# Designing a minibinder for an FeS-binding protein

The target, an FeS-binding protein from Planctomycetota (possibly one domain of it): MSPRKFFCTFPQERISEPIISHTLGEKFGVVPNIRAASIDDAVALVAVEIEGDPEQIEKAVAYLVEKGVKVEEMAADGENPSA

The starting minibinder, 66 residues long: SRRRWSEEDLARPLAMALRALRNGGVFIYDPDYYVEESPEEAQRMLRRLGYDASIEETERVLALMR

The two are predicted to dock like this:
């Protein structure tokens, strides 16, 4: 079962909330792994890999969207240009 | 063990680092994802996302990802 990778854009009002670092694990039992993040006073951009039950990952993504986070799924490691 | 971004994905963390450099923000990076791309290759990837960075700026971006 491969982790799914997402690029998340957190609007300014959500930057201080521990959504990825705490809430996703608490609510959905998934394990988010932050691979890159860019944070300024306007936005937080986060590349995160989420491990867990596929249904719970989908619920976690829906939760992020409901909170106003823009979520784009990134290519899996096996989806390189050579594929 | 060391990991790599796919070529399609690498443009995103490059753009994130560039944004942090230009806006005085914080950039956080997982050292398990190494980057072997040259400054010229990285510059092309940034341009595909619409970022016109100089080679010097791109070298600073790559330094943040080490």
């Amino acid at each position: 079962m491969s982790p799914r990778k997402f690029f998340c854009t957190f609007p300014q009002e959500r930057i201080s909330e521990p959504i990825i670092s705490h809430t996703l694990g608490e609510k959905f039992g998934v394990v988010p792994n932050i691979r890159a993040a860019s944070i300024d006073d306007a936005v937080a951009l986060v590349a995160v890999e989420i491990e867990g039950d596929p249904e719970q990952i989908e619920k976690a993504v829906a939760y992020l969207v409901e909170k106003g986070v823009k979520v784009e799924e990134m290519a899996a490691d096996g989806e390189n240009p050579s594929a | 063990s060391r990991r790599r971004w796919s070529e399609e994905d690498l443009a995103r963390p490059l753009a994130m680092a560039l944004r942090a450099l230009r806006n005085g923000g914080v950039f956080i990076y997982d050292p398990d994802y190494y980057v072997e791309e040259s400054p010229e290759e990285a510059q092309r990837m940034l341009r595909r996302l619409g970022y016109d960075a100089s080679i010097e700026e791109t070298e600073r971006v790559l330094a943040l990802m080490r």

The site centres on the target's strand from Ile34 to Ile39. Nearby target strands contribute Lys5, Phe7, Val43, Leu45 and Glu49, and its loops add Asp40, Met74 and Ala75. The binder faces this surface with its first helix, a short strand and the adjoining loops.

All structures and outcomes here are computed predictions, not measurements. Each design is built from the best so far, called the incumbent, and replaces it only by ranking better.

## The binder's helix, strand and flanking loops

Problem: How does the starting design fare with E8Y and A20L in the helix and F27M in the strand?

Solution: It ranks far worse. Beforehand, binder Glu8 rests against target Pro81, binder Ala20 grazes target Ser38, and binder Phe27 covers target Ala37 and Ser38. No reliable complex is predicted afterwards. Reshaping two side chains beside target Ser38 may spoil the fit, but no single substitution can be blamed.

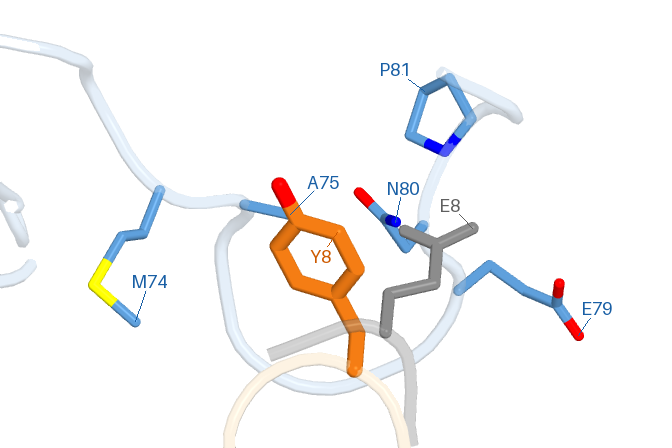
E8Y, with the old side chain gray, the new one orange, and target Met74, Ala75, Glu79, Asn80 and Pro81 blue. Each close-up shows one of several predicted models, with close polar atoms joined by dashes; the text goes by what most predictions agree on, which may be fewer bonds.

Problem: What does Y33K do in the loop after the strand?

Solution: The design ranks worse. Binder Tyr33 lies against target Arg35 and hydrogen-bonds to target Glu49. Lysine keeps the packing and forms a salt bridge with that glutamate, but brings positive charge close to the arginine. Repulsion, or loss of the aromatic ring, may outweigh the new bridge.

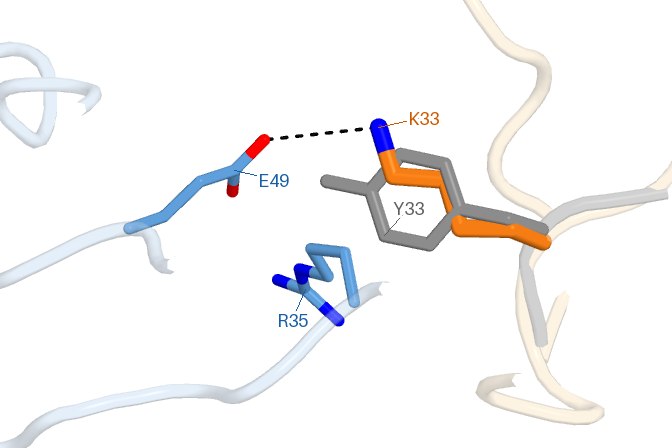
Y33K beside target Arg35 and Glu49, with the old binder laid onto the new pose.

Problem: What follows from R3Q in the N-terminal loop, R12H in the helix and I28M in the strand?

Solution: A worse ranking. Binder Gln3 loses arginine's salt bridge to target Glu49. Binder His12 still touches target Phe7 and Met74 but gives up the bridge to target Glu72, while binder Met28 retains the backbone hydrogen bond with target Ala37. The lost charge pairs are possible causes, though their effects are not separated.

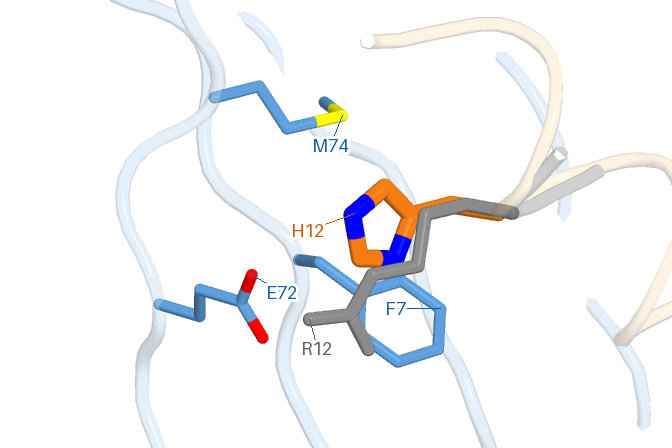
R12H with target Phe7, Glu72 and Met74.

Problem: Where does D30N, just past the strand, leave the design?

Solution: It ranks worse than the incumbent. Binder Asp30 holds target Arg35 through a backbone hydrogen bond, packing and a salt bridge. Asparagine keeps the first two and adds a hydrogen bond to the backbone of target Ile34. Since the side chains are nearly the same size, the missing negative charge is the likely cost.

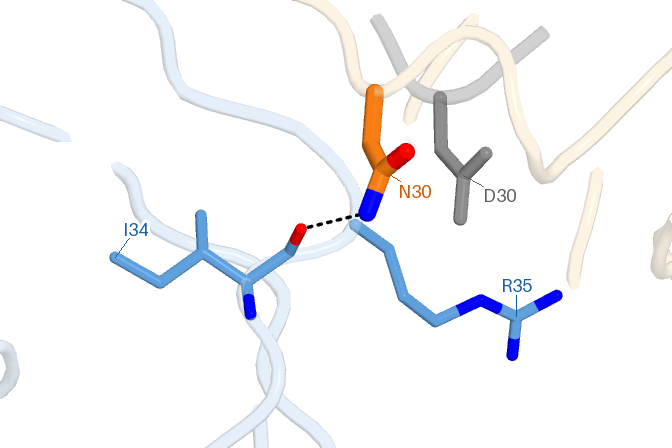
D30N next to target Ile34 and Arg35.

Problem: How do S6K in the N-terminal loop, A20E in the helix and F27I in the strand fare together?

Solution: The combination ranks far worse, and the binder cannot be placed with confidence. In the incumbent, binder Ser6 and Ala20 only brush target Ala75 and Ser38, respectively, while binder Phe27 lies over target Ala37 and Ser38. Branched isoleucine may be a poor replacement for that flat ring, but either new charge could also matter.

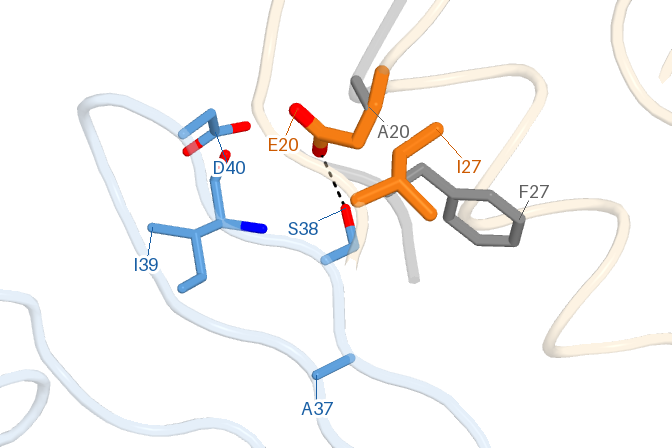
A20E and F27I along target Ala37, Ser38, Ile39 and Asp40.

## Around the target's Asp40 loop and the paired strands

Problem: What happens with M16L and R19L in the helix, plus G25A just before the strand?

Solution: This design ranks far worse. Originally, binder Met16 reaches a patch including target Phe7 and Leu45, binder Arg19 forms a salt bridge with target Asp40, and binder Gly25 skims target Ile39 and Asp40. There is no dependable new pose. Leucine cannot supply the bridge, and alanine may restrict a loop that needs glycine's flexibility, so either could contribute.

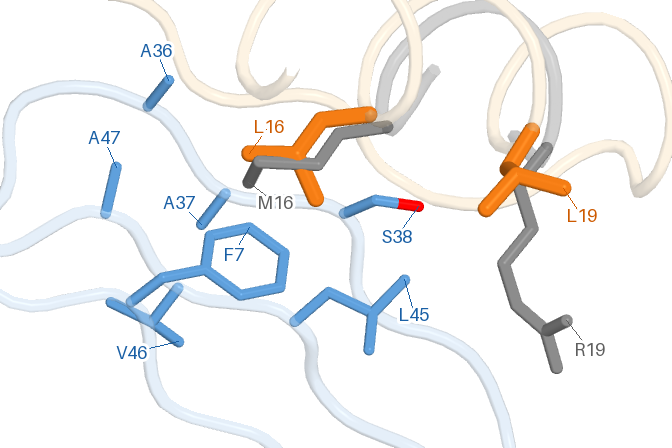
M16L and R19L with target residues including Phe7, Ser38 and Leu45.

Problem: How does the helix respond to E8F, R19Q and N23V?

Solution: The result ranks worse. Binder Phe8 trades glutamate's contact with target Pro81 for broad packing on target Lys5, Arg35, Ala47, Glu49 and Met74. At target Asp40, however, binder Gln19 loses the salt bridge and binder Val23 offers packing in place of a hydrogen bond. The binder's strand also loses some packing. The new aromatic contacts apparently do not offset these losses.

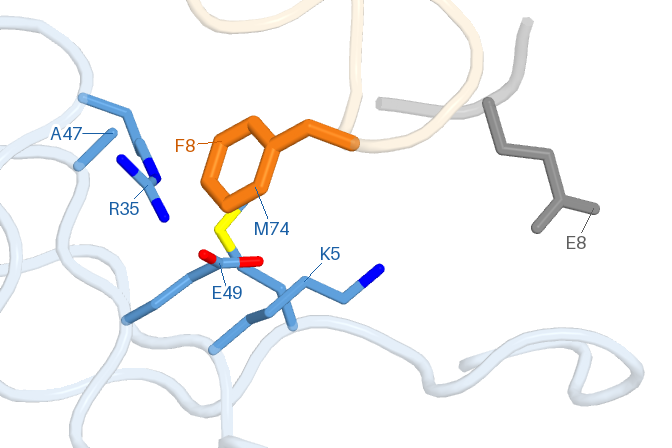
E8F among target Lys5, Arg35, Ala47, Glu49 and Met74, with the old binder laid onto the new pose.

Problem: What is the effect of I28V in the strand?

Solution: The ranking is about the same, so the incumbent stays. Isoleucine and valine both make the backbone hydrogen bond with target Ala37. Both are β-branched and suit a strand, which probably explains why removing one carbon matters little.

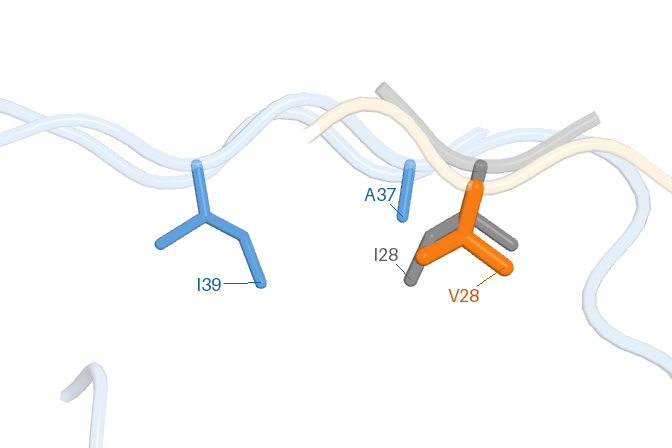
I28V opposite target Ala37 and Ile39.

## The target's tail, sheet face and bordering loops

Problem: Where does E7L, at the start of the helix, rank?

Solution: Roughly level with the incumbent, and it is not kept. Binder Glu7 leans on Pro81 in the target's tail, whereas leucine finds no lasting partner. Elsewhere, binder Asn23 gains packing on target Asp40. The tail contact appears dispensable.

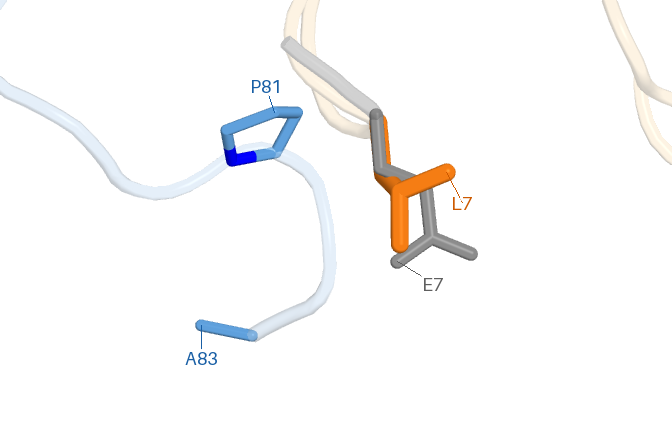
E7L with target Pro81 and Ala83.

Problem: What comes of R3W in the N-terminal loop?

Solution: Tryptophan ranks worse. Binder Arg3 forms a salt bridge with target Glu49, despite the like charge of target Arg35 nearby. Tryptophan only grazes that arginine, and binder Asp9 loses its hydrogen bond to target Ala75. The bridge seems worth more than relief from the repulsion.

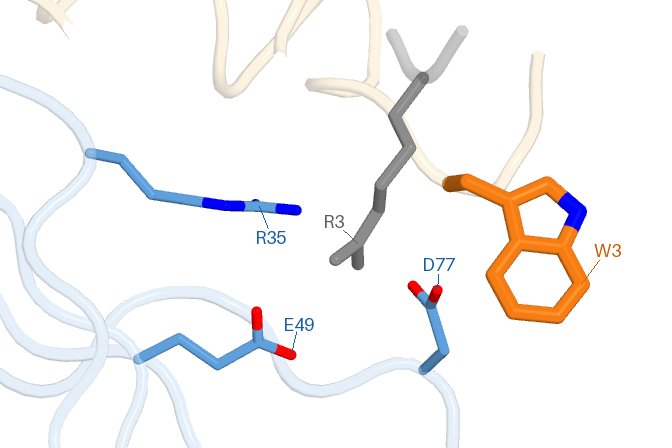
R3W with target Arg35, Glu49 and Asp77.

Problem: How does M16Q in the helix combine with F27M and Y29L in the strand?

Solution: Together they rank far worse, leaving no trustworthy pose. Binder Met16, Phe27 and Tyr29 jointly cover the target's strand from Ala36 to Ser38 in the incumbent. Those small target side chains may need broad rings against them, although three simultaneous substitutions leave the cause open.

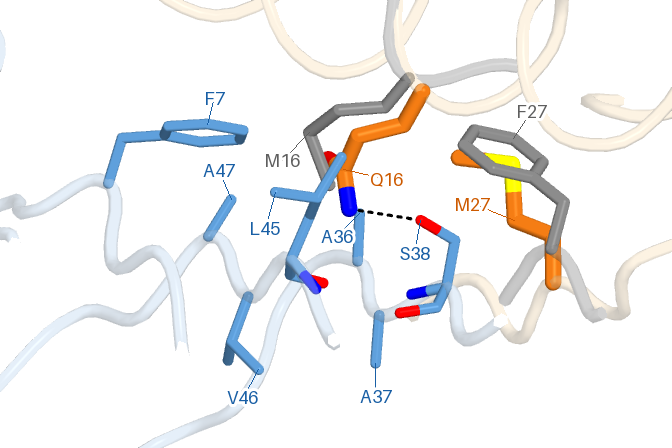
M16Q and F27M with target residues including Phe7, Ala36, Ala37 and Ser38.

Problem: How does D30Q, just after the strand, compare with the incumbent?

Solution: It ranks worse. Glutamine preserves the backbone hydrogen bond and packing with target Arg35, but not the salt bridge. Binder Asp9 also loses its hydrogen bond to target Ala75, and binder Arg12 its packing on target Met74. Two neutral amides now give the same answer, strengthening the case for negative charge here.

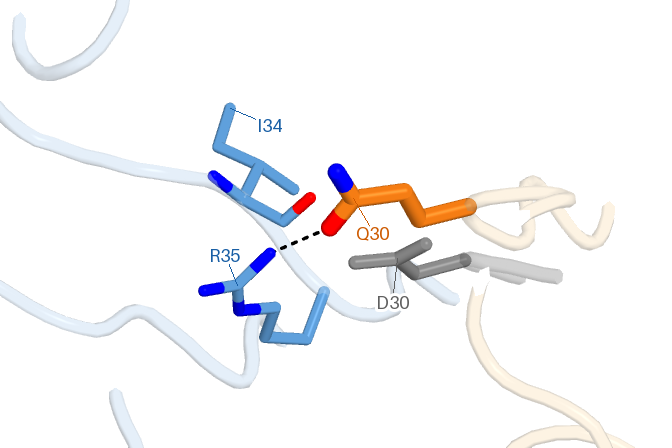
D30Q beside target Ile34 and Arg35.

Problem: What results from E7Q and R19L in the helix, with G25I in the following loop?

Solution: A far worse ranking, with no credible placement of the binder. Binder Glu7's contact with target Pro81 already looks expendable. Suspicion therefore falls on losing binder Arg19's bridge to target Asp40, or on adding bulk where binder Gly25 lightly meets target Ile39 and Asp40.

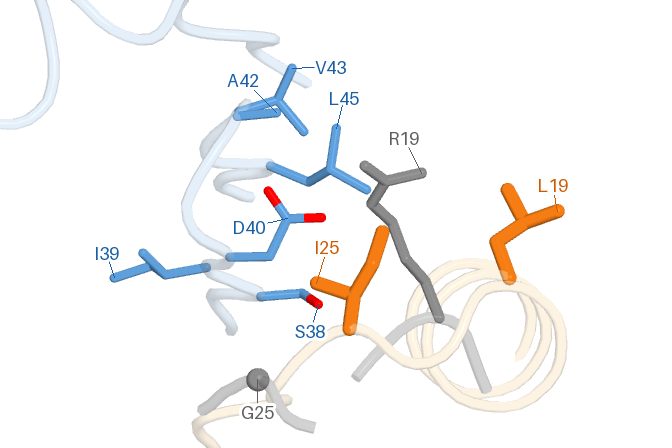
G25I and R19L with target residues including Ile39, Asp40 and Val43.

Problem: What does D9N do in the helix?

Solution: The design ranks better and becomes the incumbent. Asparagine gives up aspartate's salt bridge with target Lys5, keeps the packing on target Met74 and the hydrogen bond to the backbone of target Ala75, and adds packing on that alanine. Binder Tyr33 now hydrogen-bonds to target Lys5, and binder Asn23 settles against target Asp40. These gains may more than repay the lost bridge.

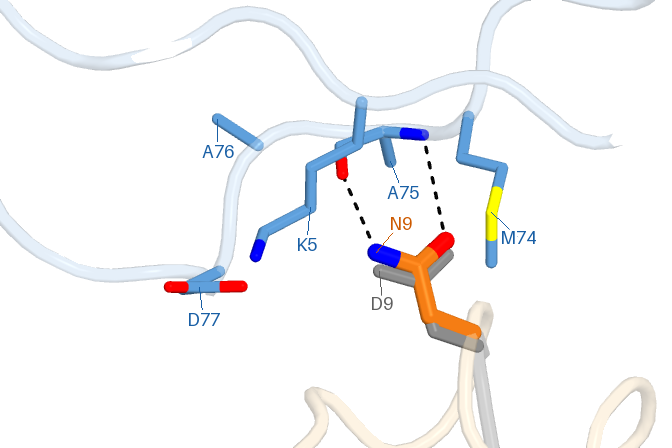
D9N with target Lys5, Met74, Ala75, Ala76 and Asp77.

Problem: With Asn9 in the binder, how do E7S in the helix, V26R in the strand and Y34E in the next loop fare?

Solution: They rank better, and all three carry forward. Binder positions 7 and 34 have no persistent target contact before or after this step, and binder Arg26 makes the same backbone hydrogen bond with target Ile39 as valine. The contacts do not explain the gain.

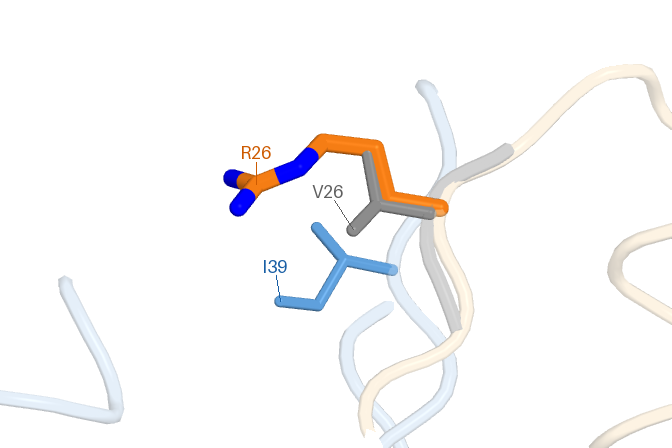
V26R opposite target Ile39.

## The binder's helix across target Phe7 and Val43

Problem: What is the effect of R4H in the N-terminal loop, with R12P and M16G in the helix?

Solution: This design ranks better and takes over as incumbent. Binder His4, like arginine, just brushes target Asp77. Binder Pro12 stays against target Phe7 but loses the contacts with target Met74 and Glu72. Binder Gly16 sheds all of methionine's packing, keeping only its backbone hydrogen bond to target Ser38, while binder Arg19 gains packing on target Val43. Proline and glycine often destabilize helices, but here smaller side chains may let the helix sit more comfortably on the sheet.

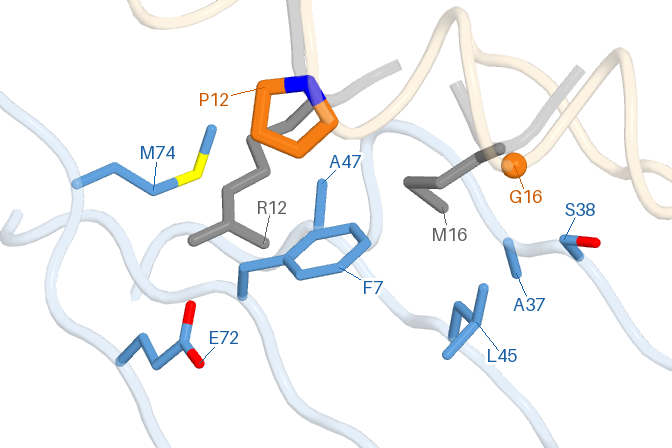
M16G and R12P with target residues including Phe7, Ser38, Glu72 and Met74.

Problem: Where do H4R in the loop and P12R and P13I in the helix leave this incumbent?

Solution: Its rank is essentially unchanged, so none is adopted. Binder Arg4 reaches target Pro81, binder Arg12 restores the bridge to target Glu72, and binder Ile13 presses on target Phe7, which proline only skims. Binder Asn9 and Arg19 lose packing on target Ala75 and Val43, respectively. Gains and losses may cancel.

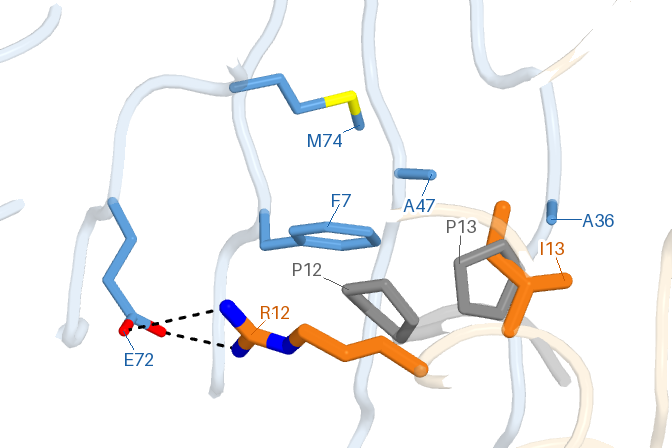
P12R and P13I with target Phe7, Ala36, Ala47, Glu72 and Met74.

Problem: How does R19D in the helix fare alongside the loop substitutions R3Q and D32S?

Solution: The design ranks far worse, and its pose is too uncertain to interpret. Binder Asp32 has no regular partner to lose, but binder Arg3 and Arg19 bridge to target Glu49 and Asp40, respectively. Removing both arginines, and putting an acid where it could repel target Asp40, plausibly explains the drop.

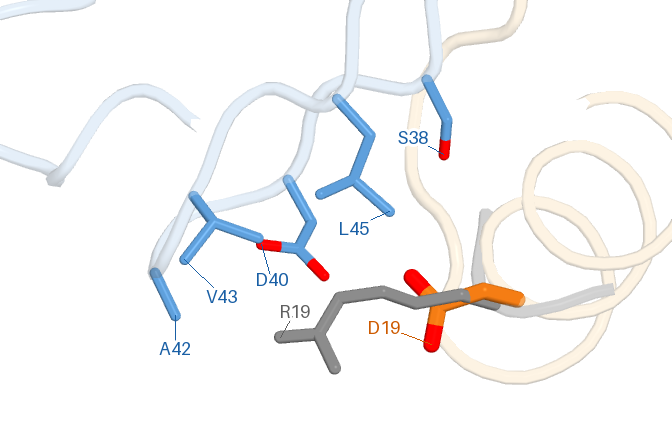
R19D with target Ser38, Asp40, Ala42, Val43 and Leu45.

Problem: What happens when G16M alone returns methionine to the helix?

Solution: It ranks worse, so glycine stays. Methionine keeps the backbone hydrogen bond to target Ser38 and again contacts target Phe7, Ala36, Ala37, Ser38, Leu45 and Val46. Binder Phe27 also regains packing on target Ala36. This single substitution shows that glycine is preferred in this background despite touching less, perhaps because methionine crowds the space between helix and sheet.

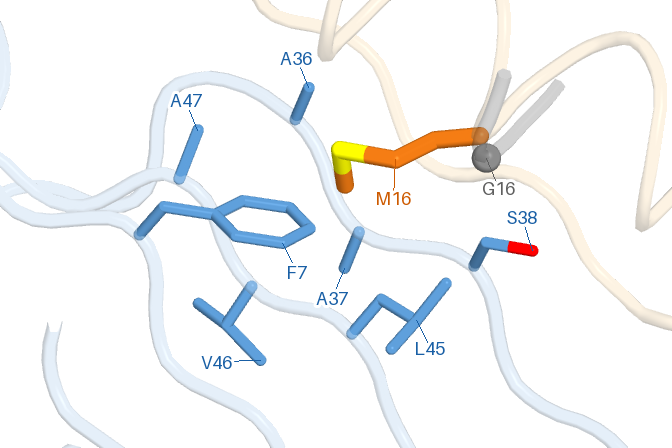
G16M with target residues including Phe7, Ser38, Leu45 and Val46.

## The whole interface

The best design overall: SRRHWSSENLAPPLAGALRALRNGGRFIYDPDYEVEESPEEAQRMLRRLGYDASIEETERVLALMR

It carries R4H, E7S, D9N, R12P, M16G, V26R and Y34E. It ranks far better than the start, and its interface is predicted with confidence.

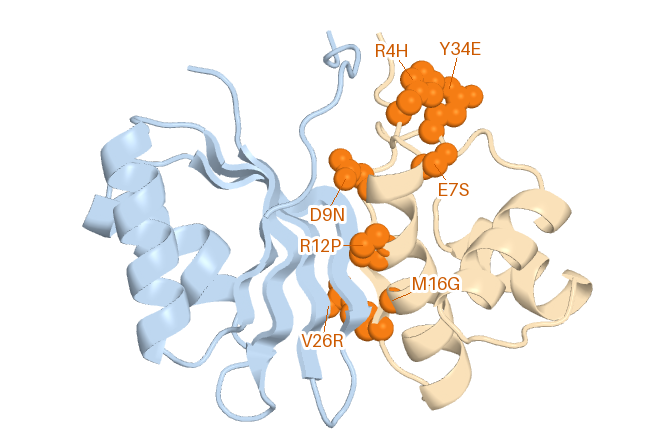
The final complex, with the target pale blue, the binder pale orange and the side chains that differ from the start as orange spheres.

The predictions favor a binder whose backbone pairs with the target's strand, joining binder positions 26, 28 and 30 to target Ile39, Ala37 and Arg35. Binder position 26 accepts valine or arginine, and position 28 isoleucine or valine. Aromatic binder Phe27 and Tyr29 cover the small target residues along that strand.

Polar contacts flank the pairing. Around target Arg35 and Glu49, the predictions favor an acid at binder position 30, arginine at 3 and tyrosine at 33. At target Asp40, they favor keeping binder Arg19 and Asn23. Along the rest of the binder's helix, they prefer neutral asparagine to aspartate at 9 and glycine to methionine at 16, and they accommodate proline at 12.

The binder changes to avoid are a neutral amide at 30, lysine at 33 and loss of arginine at 3. Every design that replaces binder Arg19, Gly25 or Phe27 also ranks worse or far worse. Those substitutions always come with others, so their individual roles remain inferred, but the predictions favor leaving that positive charge, flexible loop and aromatic ring in place.